The target was RelE, the toxin of a bacterial addiction module, and the binder was a helical miniprotein of 71 residues.

Target sequence: MIDMDFKIVYYKDNSGELPVEEFLIRLRRTNNPLAGQAFKGIEKLRNRAYHREPLSKYLEPGLWELRIQAGNNILRVIYTFVKGQVIILLHVFAKKQQKTPVGELEIARKRLRELKEREKL

Starting binder: DAERIFRRYQRLMAEFNRRGRRKRGGEYDEDDDDAYGADAVELDEEDNALFDRLTRAFRELSRAQYDEIFQ

Structure prediction before any mutation:
């Protein structure tokens, strides 16, 4: 069933900051078209039809990847599903190569752990 | 309330998408906006102002929904 009921929210760190939003605001200033594409891609995640290739990719338990490209510029947004048809945007990074750097995955893993501990998931 | 914020956000997003389609000058197809293969369109000053409103609305929506989900 195709459904646009997913809620999409930013991960909020322990200090109340929104690191994914901060990245996207900076991106607007340095690569405005790519930032626009990022928000369009994020909006598509409200529809479960896009929780699959080519827009989305499963990475590992609890982590999924939204894939955004505009010309030669590649963004990846790592996200997770929580109960009640909710997506949390955990981490975003720009990439010139196909392989996701180990450091970016570790950031997302850490944020997922912190979210689970803080929100008792 | 999150529903009011969501409706405002959706209006802004629809306008942002409409302006993007216009600047491409081609067919208006939902698939033109997918993350693969779509050419990004340069944003003028009017688009930047709209994008500013869109990003603020998304943040406001995200905060309201986060509080509802986790409180």

The site spanned a target helix bearing G36, F39, K40 and E43, the nearby R28, a strand running from K7 to Y10, and the C-terminal residues around E119. The binder met it chiefly with its first and third helices. All structures and binding outcomes described here were computed, and none was measured.

The first candidate, E42P with F58I, probably impaired binding severely. In the third helix, binder F58 had rested among target I8, Y10, F39 and I42, whereas the smaller isoleucine reached only Y10 and F39. Loop position 42 had scarcely met the target. An underfilled hydrophobic pocket was a plausible cause, although proline may also have strained the loop. The starting design remained the current lead.

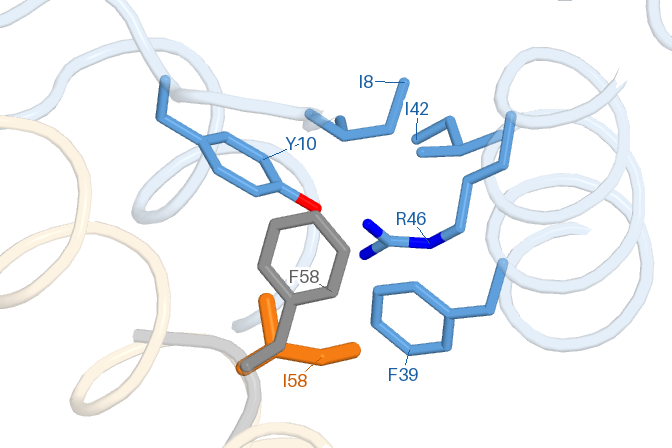
F58I beside target I8, Y10, F39 and I42, with the old side chain in gray, the new one in orange and target residues in blue. Each close-up shows one of several predicted models, with close polar atoms joined by dashes; the discussion ignores those that don't recur across predictions.

For N17K with F51L, predicted binding was higher. Binder N17 had only grazed target K40, and the longer lysine lay against it. Leucine 51 kept the ring's contacts with target R28, A35 and G36 but gave up F39, which binder M13 now reached. A smaller side chain may have let the helices settle more closely, though neither substitution was tested alone. This candidate became the current lead.

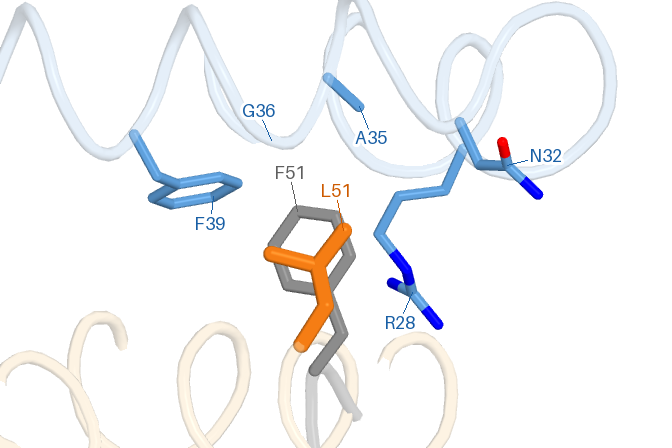
F51L beside target R28, A35, G36 and F39.

Owing to S62W and Y66M, the modelled complex weakened greatly. Tryptophan preserved the serine's hydrogen bond to the backbone of target Y10 and added contact with L18. Methionine, however, touched only target V9, where binder Y66 had lain against K12 and E119 and hydrogen-bonded to R118 and E119. The loss of these polar anchors offered a likely explanation, with crowding by tryptophan also possible.

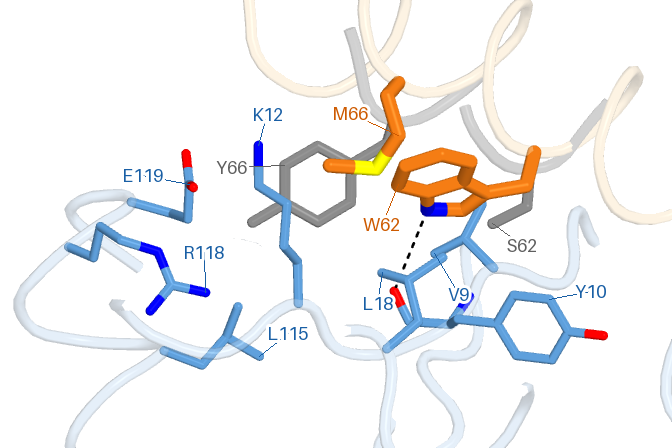
S62W and Y66M beside target V9, Y10, K12, L18, R118 and E119.

The pairing of F16Y with Y66D was a probable impairment, and a large one. Tyrosine 16 covered target G36 and K40 just as phenylalanine had. Aspartate 66 formed a salt bridge with target K12 but lost the hold on R118 and E119, suggesting that a short acid could not replace the reach and surface of a tyrosine.

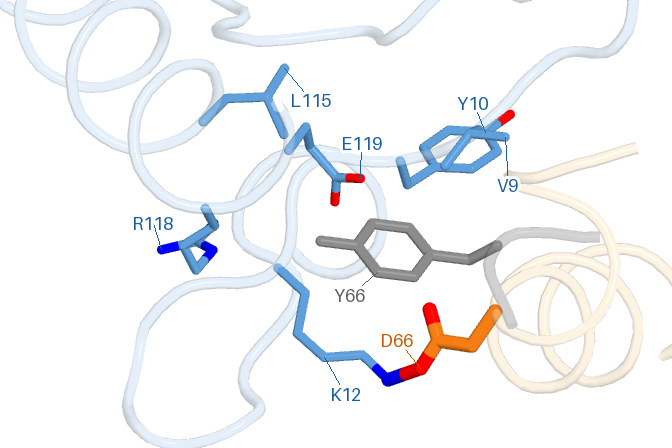
Y66D beside target K12, R118 and E119.

The predicted grip of the variant carrying A40G and T55F loosened sharply. Glycine abandoned the alanine's contacts with target P33, Q37 and A70. Phenylalanine 55 extended beyond the threonine's partner, target F39, to L24, R28 and A35, but binder L51 lost contact with A35. The ring may have crowded its neighbor, or glycine may have left the loop too flexible.

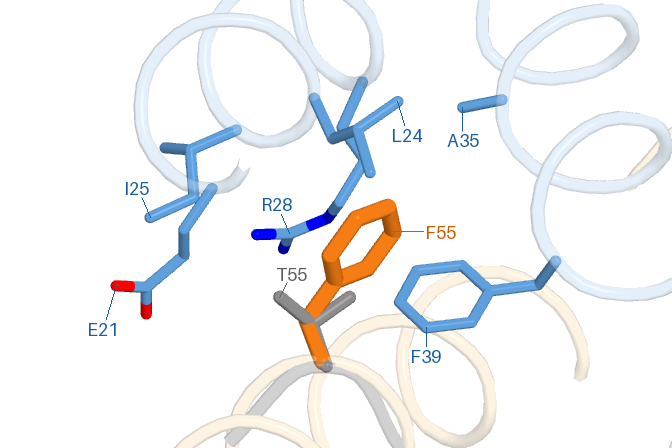
T55F beside target L24, R28, A35 and F39.

When V41W and F70R were put into the binder, predicted affinity fell. Position 41 stayed at the margin of the interface. Binder F70 had nestled against target I88, E119 and L121, while arginine offered only a salt bridge to E119, and binder Y66 lost its hydrogen bond to target R118. Charge appeared to be a poor exchange for hydrophobic cover here.

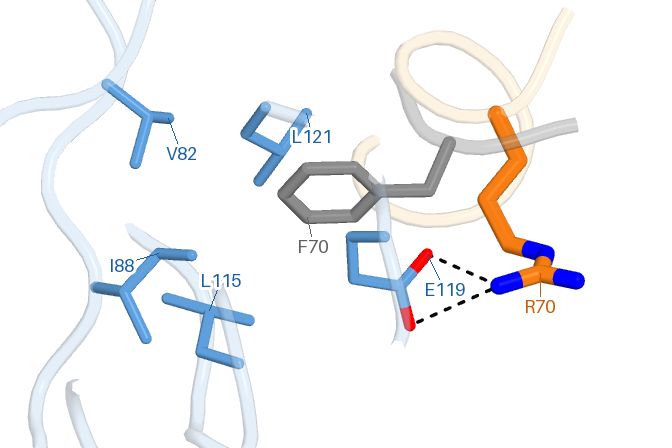
F70R beside target I88, E119 and L121.

F16H with F58Y probably damaged binding heavily. The binder adopted a different pose, in which histidine lost the phenylalanine's contacts with target G36 and K40. Tyrosine 58 hydrogen-bonded to target Y10 and lay against E21, away from I8, F39 and L89. With the whole binder displaced, this candidate alone could not show which substitution was responsible.

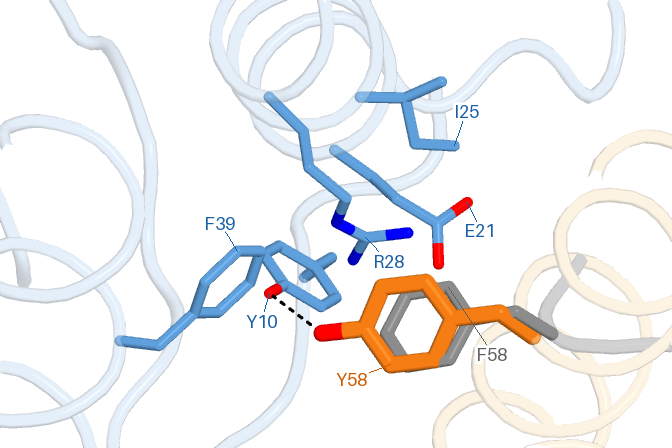
F58Y beside target Y10, E21 and F39, with the old binder laid onto the new pose.

For F6L with D39R, computed binding held steady. Leucine gave up the contact between binder F6 and target R46, and loop position 39, previously just brushing target G71, had no lasting partner as arginine. Both positions seemed peripheral. The N17K/F51L design remained the current lead.

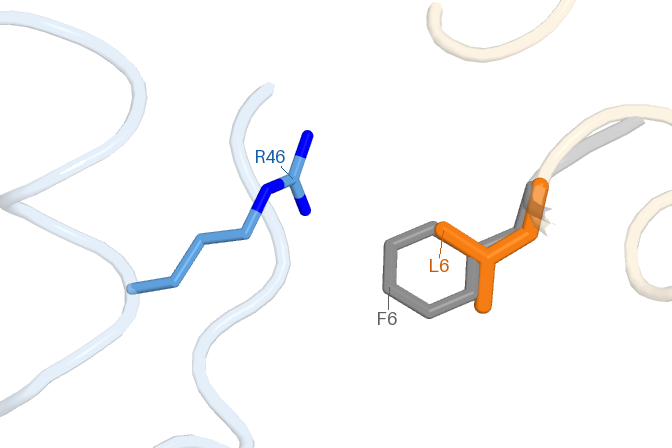
F6L beside target R46.

With F58Y and E68A, the complex was predicted to stay about as stable as before. Tyrosine kept target Y10 and F39 and hydrogen-bonded to the backbone of I8, perhaps offsetting lost packing against I8 and L89. Alanine removed only a faint contact with target K7. Since tyrosine was tolerated here, suspicion for the earlier change of pose shifted toward F16H.

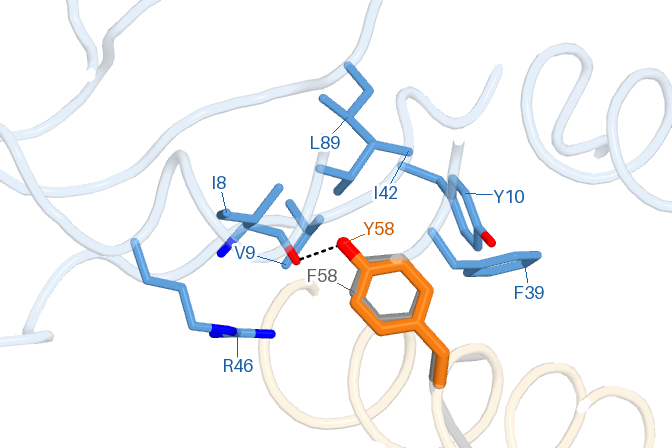
F58Y beside target I8, Y10, F39 and L89.

D34I with T55I was a probable improvement. In the second helix, binder D34 had formed a salt bridge with target K44. Isoleucine instead lay against K40, G41, K44 and L55, and its backbone hydrogen-bonded to that of target Q69, while binder E30 took up a salt bridge to K44. Isoleucine 55 kept target F39 and added R28.

The long stems of lysine and arginine offer nonpolar surface, which both isoleucines plausibly exploited, although their shares of the gain could not be separated. This candidate became the current lead.

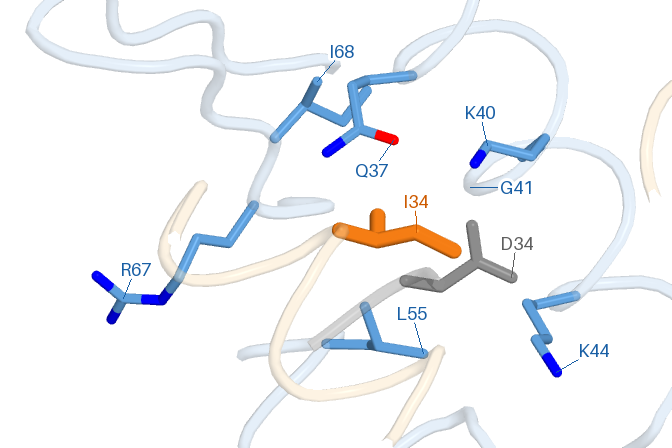
D34I beside target K40, G41, K44 and L55, with the old binder laid onto the new pose.

The modelled grip of the R24K and L61Q variant neither tightened nor loosened. Lysine 24 no longer sat close to the like charge of target K40, as arginine had. Glutamine replaced a leucine that scarcely reached target R46 and hydrogen-bonded to the backbone of I8. Both changes looked helpful, and the contacts did not explain why no gain followed.

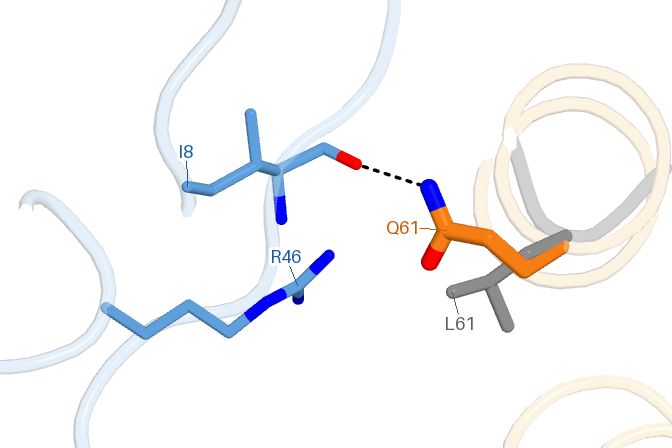
L61Q beside target I8 and R46.

When D52E and F58Y were introduced, predicted affinity held. Glutamate lay against target R28 without the aspartate's salt bridge, while binder N48 gained a hydrogen bond to that arginine. Tyrosine 58 again retained target Y10 and F39 and bonded to the I8 backbone, supporting the view that this pocket could accept either aromatic ring.

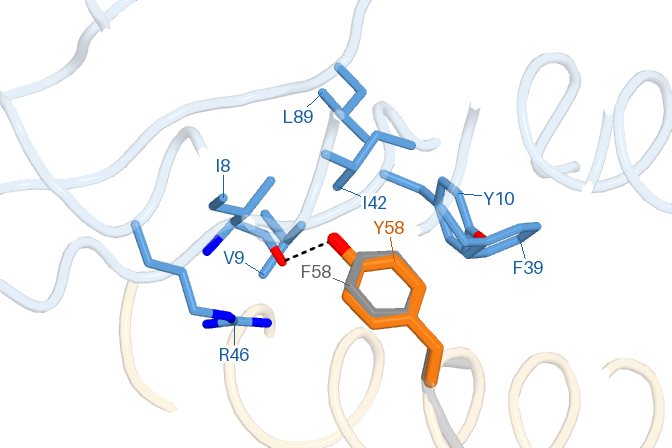
F58Y beside target I8, Y10, F39 and I42.

F6K with L51Y probably impaired binding. Lysine lost the contact with target R46, but leucine had done the same without evident cost. Tyrosine 51 reached target L24 and F39 and hydrogen-bonded to the L24 backbone, yet left G36, and binder I55 lost R28. Excess bulk at position 51 was a reasonable inference, though a positive charge near target R46 could also have contributed.

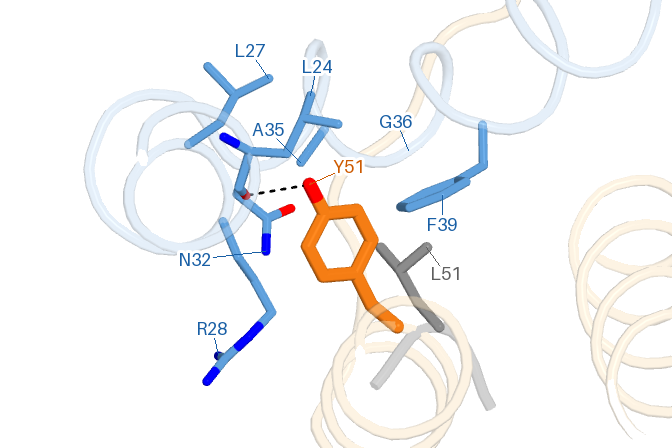
L51Y beside target L24, R28, A35, G36 and F39.

For E30K with R59H, expected binding was essentially unchanged. Lysine 30 forfeited the glutamate's salt bridge with target K44. Histidine 59 stayed against target E21, exchanging the arginine's salt bridge for a hydrogen bond. Neither ion pair appeared essential, perhaps because water competes well for charges at a protein's surface.

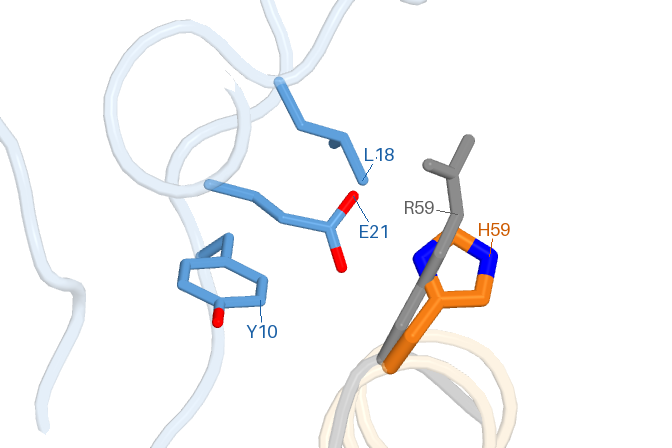
R59H beside target Y10, L18 and E21.

With L43F and L54I, the modelled complex stayed intact, at much the same strength. Phenylalanine 43 met target N32 and P33, as leucine had, and isoleucine 54 kept its predecessor's contact with target F39. The new hydrophobic shapes found no new partners.

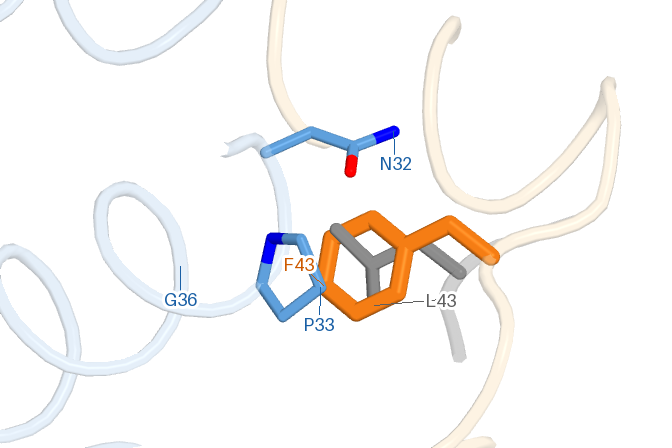
L43F beside target N32, P33 and G36.

F6L with D52V was probably a wash. Leucine again let go of target R46. Valine rested against target R28 in place of the aspartate's salt bridge, and binder N48 once more supplied a hydrogen bond to that residue, which may have compensated. The current lead was retained.

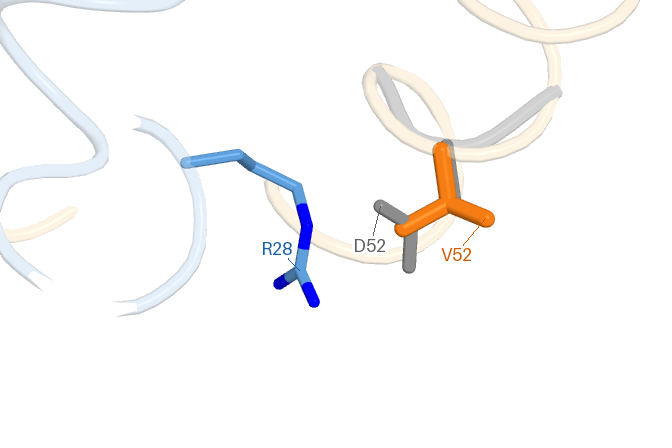
D52V beside target R28.

The best design overall carried N17K, F51L, D34I and T55I. It was predicted to bind far better than the starting design, with a confidently modelled interface.

Final binder: DAERIFRRYQRLMAEFKRRGRRKRGGEYDEDDDIAYGADAVELDEEDNALLDRLIRAFRELSRAQYDEIFQ

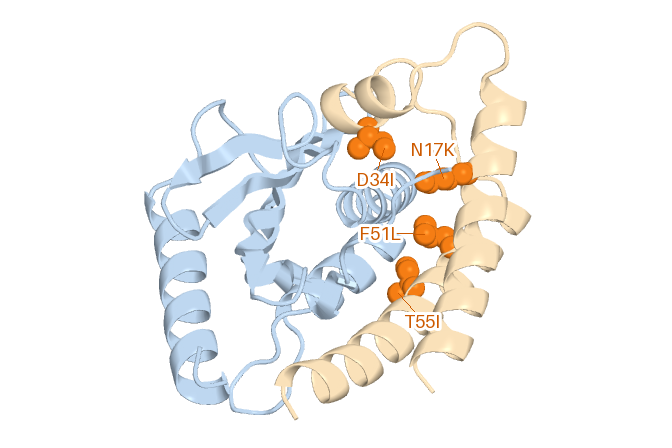
The final complex, with the target in pale blue, the binder in pale orange and side chains that differ from the start as orange spheres.

Read with the caution that substitutions came in pairs, the predictions favored an interface carried by well-fitted hydrophobic and aromatic side chains. Binder position 58 suited phenylalanine or tyrosine against target Y10 and F39. Position 66 suited tyrosine, hydrogen-bonded to target R118 and E119, and position 70 suited phenylalanine against target I88 and L121. The best design also kept F16 over target G36 and K40, a small serine at 62 and alanine at 40.

The predicted gains came with medium-sized aliphatic residues: leucine at 51 and isoleucine at 55 beside target R28, and isoleucine at 34 along target K40 and K44. Lysine at 17 accompanied one of those gains. Binder positions 6, 24, 30, 39, 43, 52, 54, 59, 61 and 68 each tolerated some change, including the loss of individual salt bridges. The predictions argued against large rings at 51, 55 and 62, histidine at 16, glycine at 40, and trading away the aromatic residues at 58, 66 and 70.